User: The target is a bacterial HTH merR-type domain-containing protein: MTTTPEAATITPSMARQHNLTPGQVAEMFNVNPKTVARWASTGVLPSIRTPGGHRRFREADVVALLNR
The starting antibody Fv, numbered sequentially along each chain, is: VH: QVQLVQSGAEVKKPGASVKVSCKASGYTSTSNGIHWVRQAPGQGLEWMGTIFPSVGLTNYAQKFQGRVSMTRDTSTSTVYMELSSLRYEDTAVYYCARAQIRVYDDDDPRVAFALGYWGQGTLVTVSS VL: QSVLTQPASVSGSPGQSITISCTGTSSDIGRYNGVSWYQQHPGKAPKLMIYEVSKRPSGVSSRFSGSKSGNTASLTISGLQAEDEADYYCFSGVGYLSGVFGGGTKLTVL

A model of the two together, with the target as the first chain:
Amino acid sequence: MTTTPEAATITPSMARQHNLTPGQVAEMFNVNPKTVARWASTGVLPSIRTPGGHRRFREADVVALLNR
Amino acid sequence: QVQLVQSGAEVKKPGASVKVSCKASGYTSTSNGIHWVRQAPGQGLEWMGTIFPSVGLTNYAQKFQGRVSMTRDTSTSTVYMELSSLRYEDTAVYYCARAQIRVYDDDDPRVAFALGYWGQGTLVTVSS
Amino acid sequence: QSVLTQPASVSGSPGQSITISCTGTSSDIGRYNGVSWYQQHPGKAPKLMIYEVSKRPSGVSSRFSGSKSGNTASLTISGLQAEDEADYYCFSGVGYLSGVFGGGTKLTVL
């Protein structure tokens, strides 16, 4: 079920779970941060945005990508 | 260039714990995964688990779940492996190794890795 | 718990070629291109010889080559030399966070 709008409000639980930055993800995969940004925009790696507009990633989603 | 230096040999009694350190030196980053591999006398290599030092993410082989703990100190570029409830069969050389990772399909990423740099090994002897 | 299958030992004469097999499943070797091979001399840490099935790190002799077909990977050593006498292990990552070694192969140079 994928009914969440793009502008959906970030809940406190979502904010706590999405603690990885694009830089941390890039380091884990040994890729350019622009590659991580592309994964986020294409949906390869789910993300949320902070109020400041910065992307954050959930550890579980990063682990799933590492194990593909 | 990259070197992994491990702590010295240990002698422990059954039921005790041991904590082995692995310090990265030279040009290196603690962001890549550090894997721990052991080798009992006359036996093969056995993968124990991994830690990503930059974020503290860990994963352990099922055999060691509940007995192994991997931690890090990013300020000193050091990772630790602690094995508890030691048994005679835990006598082994314990290696740390740094993973080399490559993503080989940017649009549908797949990950490959190998253990490119190894520490010198730490002998842990469990005896009464 | 899975273990990749290697022959326990292989032997060859100086100058010959030998091949060491490493058989897994469609869930490891068959699925991933992350097979690597390690050489270990007695008393020493393992040394990476082949990564990503067939690539050699800098400083590794071109006498070492690797390949994979289906669920079986192979390490080939050509022009066998006395110093090649060692234990050889294959390894397959199952994703980045886990992996499995083969049982090891003792290479004897006669």

Advisor: All structures and binding effects here are computed estimates, untested by experiment.

User: Does heavy V103->F with light G95->N damage the interface?

Advisor: Yes, predicted binding suffers badly. Heavy V103, in CDR-H3, sits against target F29, V31 and W39, while light G95 only grazes target L66 and N67. Both replacements add bulk and may crowd the site, but the mutant cannot be placed reliably, so the cause is uncertain.

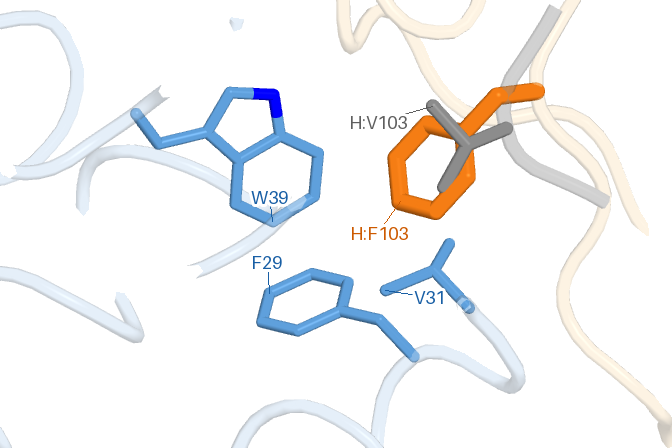
Heavy V103->F near target F29, V31 and W39, with the old side chain gray, the new one orange and target residues blue. Each close-up shows one of several predicted models, with close polar atoms joined by dashes; the discussion ignores those that don't recur across predictions.

User: How does heavy S54->G with heavy V103->P bind compared with the running best?

Advisor: More weakly, in the model. Heavy position 54 has little contact either way, but P103 trades valine's hydrophobic patch for target N30. Heavy Y104 picks up target W39 and R68, while heavy D108 loses its salt bridge to target R68. Proline may be reshaping the loop.

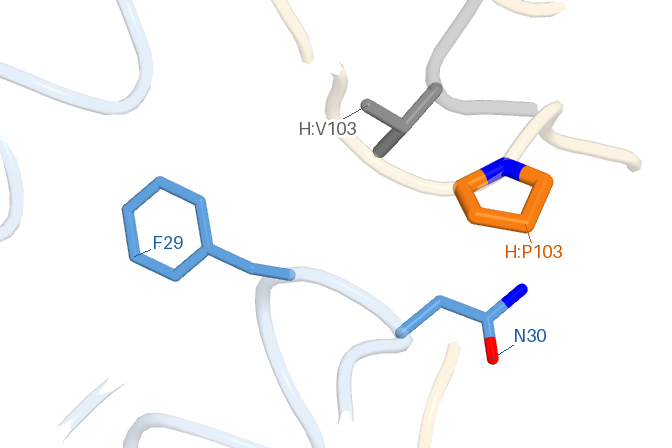
Heavy V103->P near target F29 and N30, with the old binder laid onto the new pose.

User: Does binding survive heavy D108->T and P109->S intact?

Advisor: No, it is predicted to weaken. Threonine cannot replace the salt bridge to target R68, and small, polar serine only skims target W39, V44 and L65, where proline nestles. Either loss could outweigh relieving the repulsion between heavy R110 and target R68.

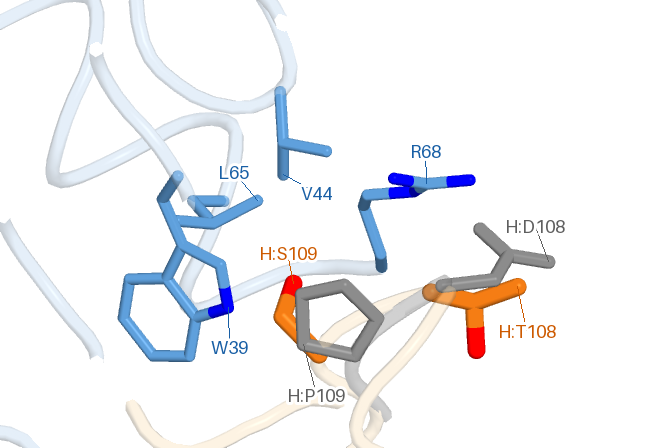
Heavy P109->S and D108->T beside target W39, V44, L65 and R68.

User: How does heavy L57->F with heavy V103->A compare with the running best?

Advisor: It probably underperforms by a wide margin, and the model finds no dependable binding position. Heavy L57, in CDR-H2, rests against target E59 and V63, where a ring may not fit. Alanine would cover less of target F29, V31 and W39 than valine. Either could be responsible.

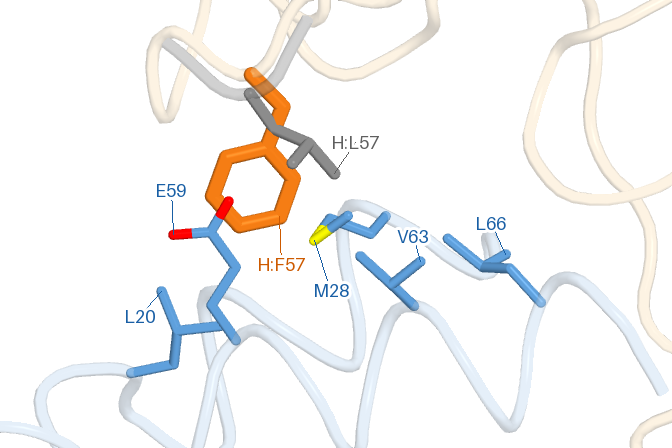
Heavy L57->F among target L20, M28, E59, V63 and L66.

User: Does heavy D106->F with heavy R110->D enhance affinity?

Advisor: No, predicted affinity is diminished. Heavy D106 forms a salt bridge with target R38 and a backbone hydrogen bond to target W39, whereas phenylalanine merely brushes W39. Heavy D110 removes a repulsion with target R68 but finds no lasting partner. Light R31 gains a hydrogen bond, yet heavy F52 and I101 lose hydrophobic contacts.

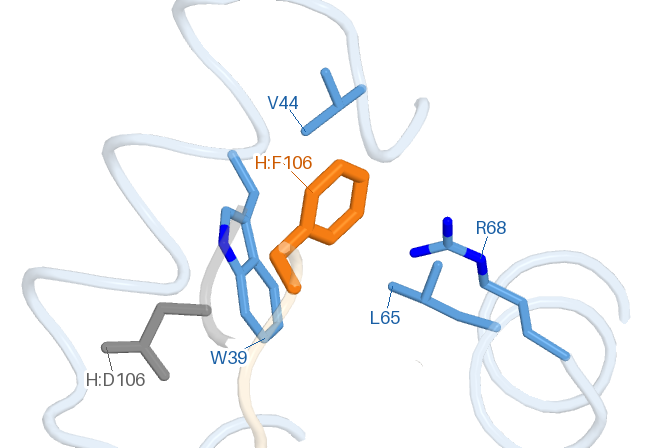
Heavy D106->F near target W39, V44, L65 and R68, with the old binder laid onto the new pose.

User: Is heavy V55->F with heavy P109->L better, worse or the same?

Advisor: Much worse, by prediction. Heavy V55 fits against target L20, Q24 and M28, and heavy P109 against target W39, V44 and L65. The replacements are hydrophobic but larger, so shape may be the problem, though there is no trustworthy complex to confirm it.

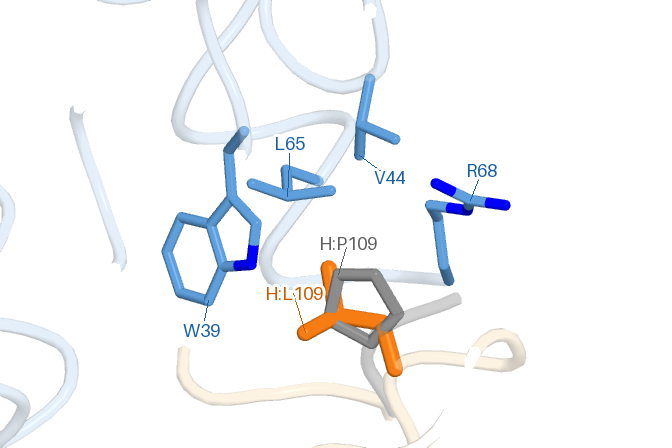
Heavy P109->L beside target W39, V44, L65 and R68.

User: Does heavy S54->N with light L97->Y harm the interface?

Advisor: No, it likely benefits binding, and this mutant becomes the running best. Serine hardly reaches the target, while asparagine's longer amide hydrogen-bonds to target E27 and the backbone of target Q24. Light Y97 keeps leucine's contact with target V63 but loses L66. The new bonds are a plausible explanation, although neither mutation is tested alone.

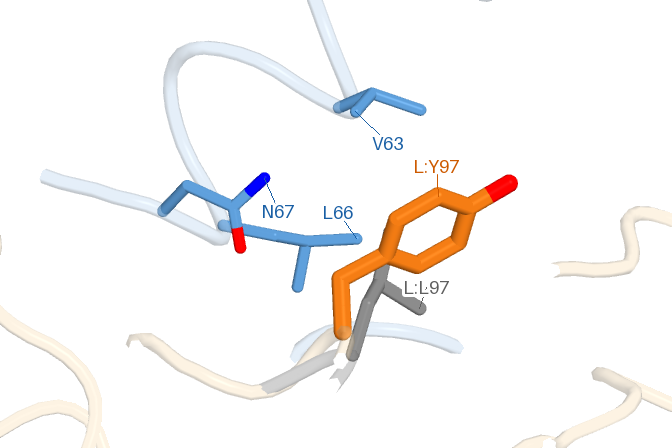
Light L97->Y beside target V63, L66 and N67.

User: How does heavy V111->I with light R31->K bind relative to the running best?

Advisor: About as tightly, in the model, so neither is kept. Isoleucine holds valine's contact with target F29 and extends to L66, with no evident net gain. Light R31 only grazes target N67 and R68, so little is lost when lysine falls out of reach.

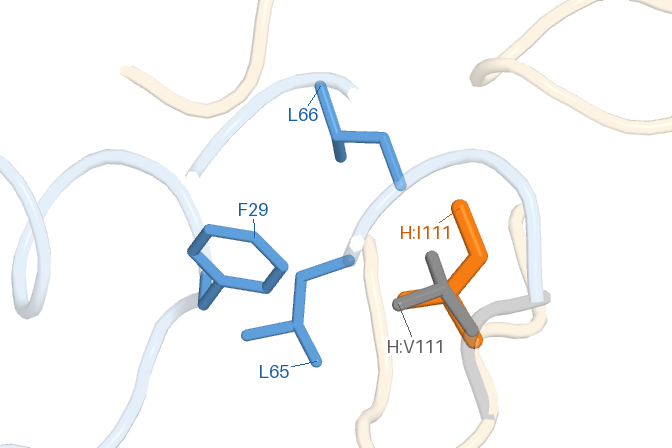
Heavy V111->I near target F29, L65 and L66.

User: Does binding hold up under heavy D107->T and light Y32->F?

Advisor: Yes, it is expected to stay about level, and the running best stands. Heavy D107 lies only loosely against target R38 and V44, as light Y32 does against target N67 and R68 in this design. The replacements keep just faint contacts, suggesting that the lost charge and hydroxyl contribute little here.

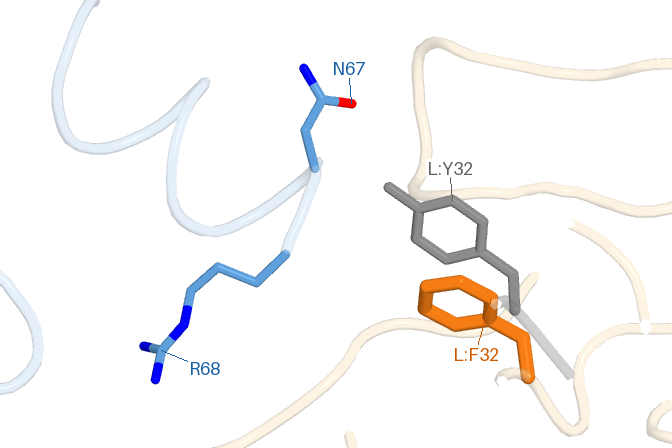
Light Y32->F beside target N67 and R68.

User: How do you rate heavy P109->I with light Y96->G?

Advisor: It probably outperforms the running best, and takes its place. Isoleucine meets the same target W39, V44 and L65 as proline, and its branched side chain may fit them better. Light G96 gives up the ring's contact with target L66 but keeps the backbone hydrogen bond, while light Y97 now reaches L66. Heavy D106 loses its bond to target W39, and heavy R110 no longer crowds target R68. The credit cannot be divided between the mutations.

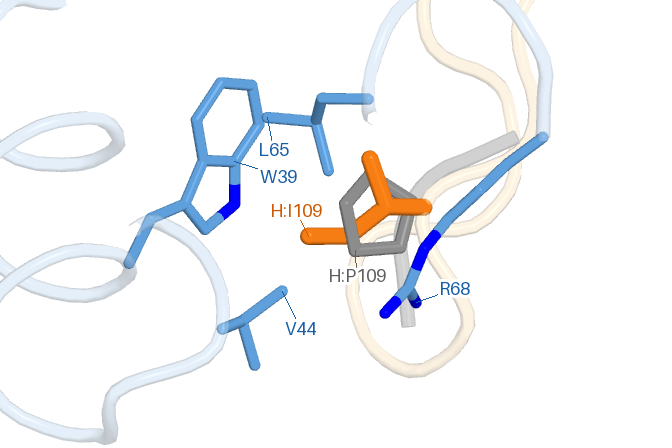
Heavy P109->I against target W39, V44, L65 and R68.

User: Does heavy I109->E with light G96->V raise affinity over the running best?

Advisor: No, computed affinity falls sharply. Glutamate forms a salt bridge with target R38 but abandons the hydrophobic patch of W39, V44 and L65, probably a poor trade. Light V96 keeps the backbone bond to target L66 and adds side-chain contact. Farther off, heavy N32 and I101 lose hydrogen bonds to target E27 and N30, respectively.

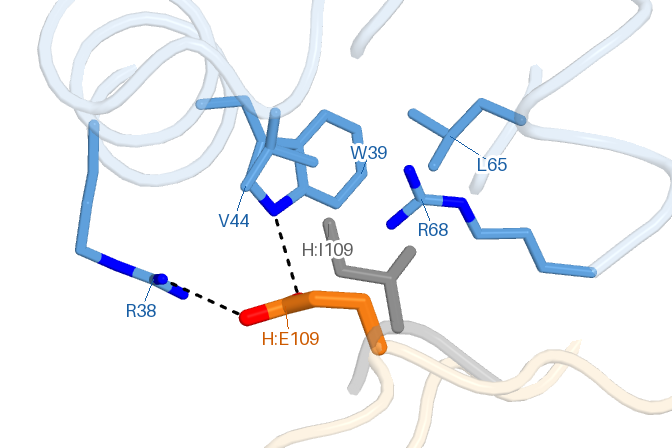
Heavy I109->E among target R38, W39, V44, L65 and R68.

User: Is heavy F52->L with heavy D106->K better, worse or the same?

Advisor: Worse, according to the prediction. The ring of heavy F52 covers target M28 and L66, which leucine scarcely reaches. Lysine reverses the charge that pairs with target R38 and finds no stable contact. Heavy N32 also loses its bond to target E27. Both mutations plausibly hurt.

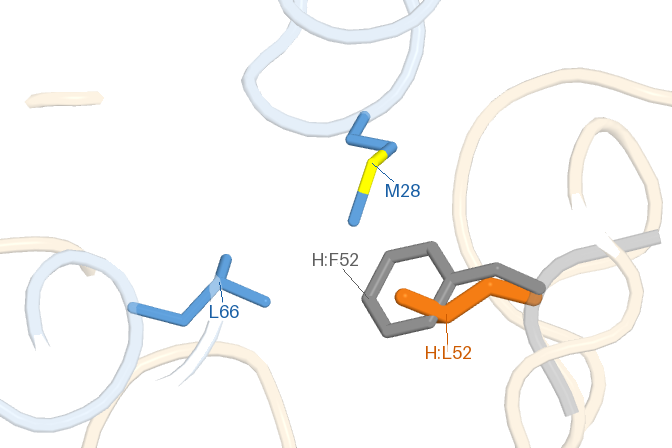
Heavy F52->L beside target M28 and L66.

User: Do light R31->G and Y97->F damage the interface?

Advisor: No, binding likely holds about level, and the running best is unchanged. Glycine removes only marginal contacts with target N67 and R68. Phenylalanine still lies against target V63 and L66, though no longer N67, so tyrosine's hydroxyl seems dispensable.

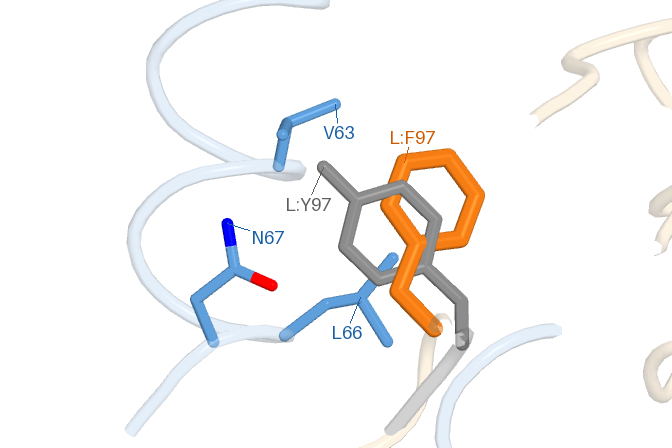
Light Y97->F beside target V63, L66 and N67.

User: How does heavy I109->L with heavy V111->E bind compared with the running best?

Advisor: Far more weakly, by prediction, with no credible docked arrangement. Glutamate would put a charge where valine meets target F29, and burying a charge is costly. Leucine may also suit target W39, V44 and L65 less well than isoleucine. Both mutants with heavy L109 fare badly, but each carries another suspect mutation.

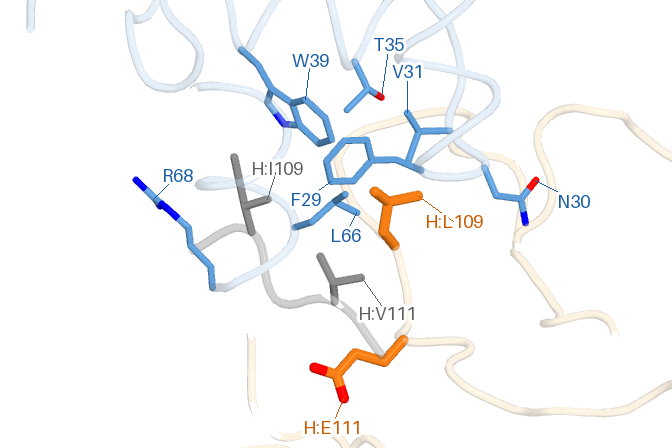
Heavy I109->L and V111->E, laid onto the earlier design's pose, with target F29, N30, V31, T35, W39, L66 and R68.

User: Does binding survive heavy D105->E with light Y97->R intact?

Advisor: Yes, it is predicted to improve, making this the running best. Heavy D105 has no persistent contact, whereas glutamate, one carbon longer, forms a salt bridge with target R38 and both hydrogen-bonds to and leans against target W39. Light R97 keeps tyrosine's contacts with target V63 and L66, presumably through its aliphatic stem, and hydrogen-bonds to target N67. Heavy V111 also gains target L66. Either mutation, or both, may supply the benefit.

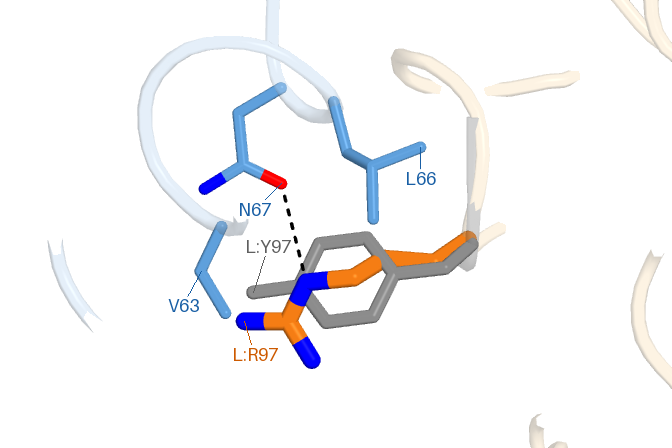
Light Y97->R beside target V63, L66 and N67.

User: Which design is best overall?

Advisor: The one carrying heavy S54->N, D105->E and P109->I with light Y96->G and L97->R. It is predicted to bind far better than the start, with a confidently modelled interface.

Its sequence is: VH: QVQLVQSGAEVKKPGASVKVSCKASGYTSTSNGIHWVRQAPGQGLEWMGTIFPNVGLTNYAQKFQGRVSMTRDTSTSTVYMELSSLRYEDTAVYYCARAQIRVYEDDDIRVAFALGYWGQGTLVTVSS VL: QSVLTQPASVSGSPGQSITISCTGTSSDIGRYNGVSWYQQHPGKAPKLMIYEVSKRPSGVSSRFSGSKSGNTASLTISGLQAEDEADYYCFSGVGGRSGVFGGGTKLTVL

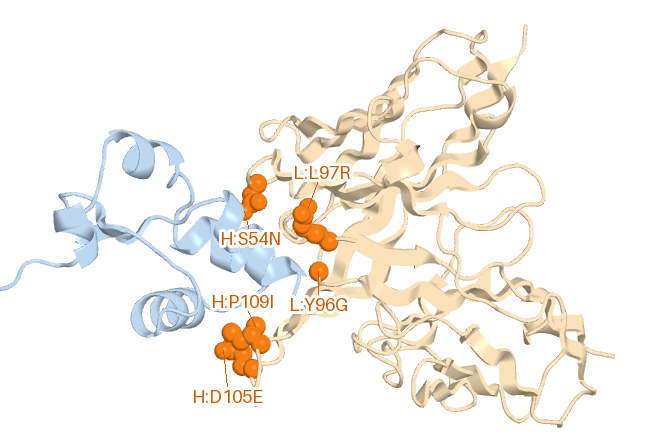
The whole final complex, with the target pale blue, the binder pale orange and side chains that differ from the start as orange spheres.

User: What does this target want from a binder?

Advisor: The predictions favor closely fitted hydrophobic side chains surrounded by polar partners. In CDR-H3, that means heavy I101, V103 and V111 around target F29, and heavy I109 against target W39, V44 and L65. In CDR-H2, it means aromatic heavy F52 over target M28 and L66, with aliphatic V55 and L57 alongside.

Around these, the models favor acids at heavy 105 and 108 for target R38 and R68, and an amide at heavy 54 for target Q24 and E27. Light 96 can be glycine, since its backbone makes the bond to target L66, while light 97 suits a long side chain covering target V63 and L66 and reaching N67. Light 31 and heavy 107 appear tolerant.

The predictions discourage polar or charged residues at heavy 109, charge at heavy 111, replacing heavy V103, shrinking heavy F52, putting rings at heavy 55 or 57, and removing the acids at heavy 106 or 108. Because the mutations come in pairs, each single-position preference remains an inference.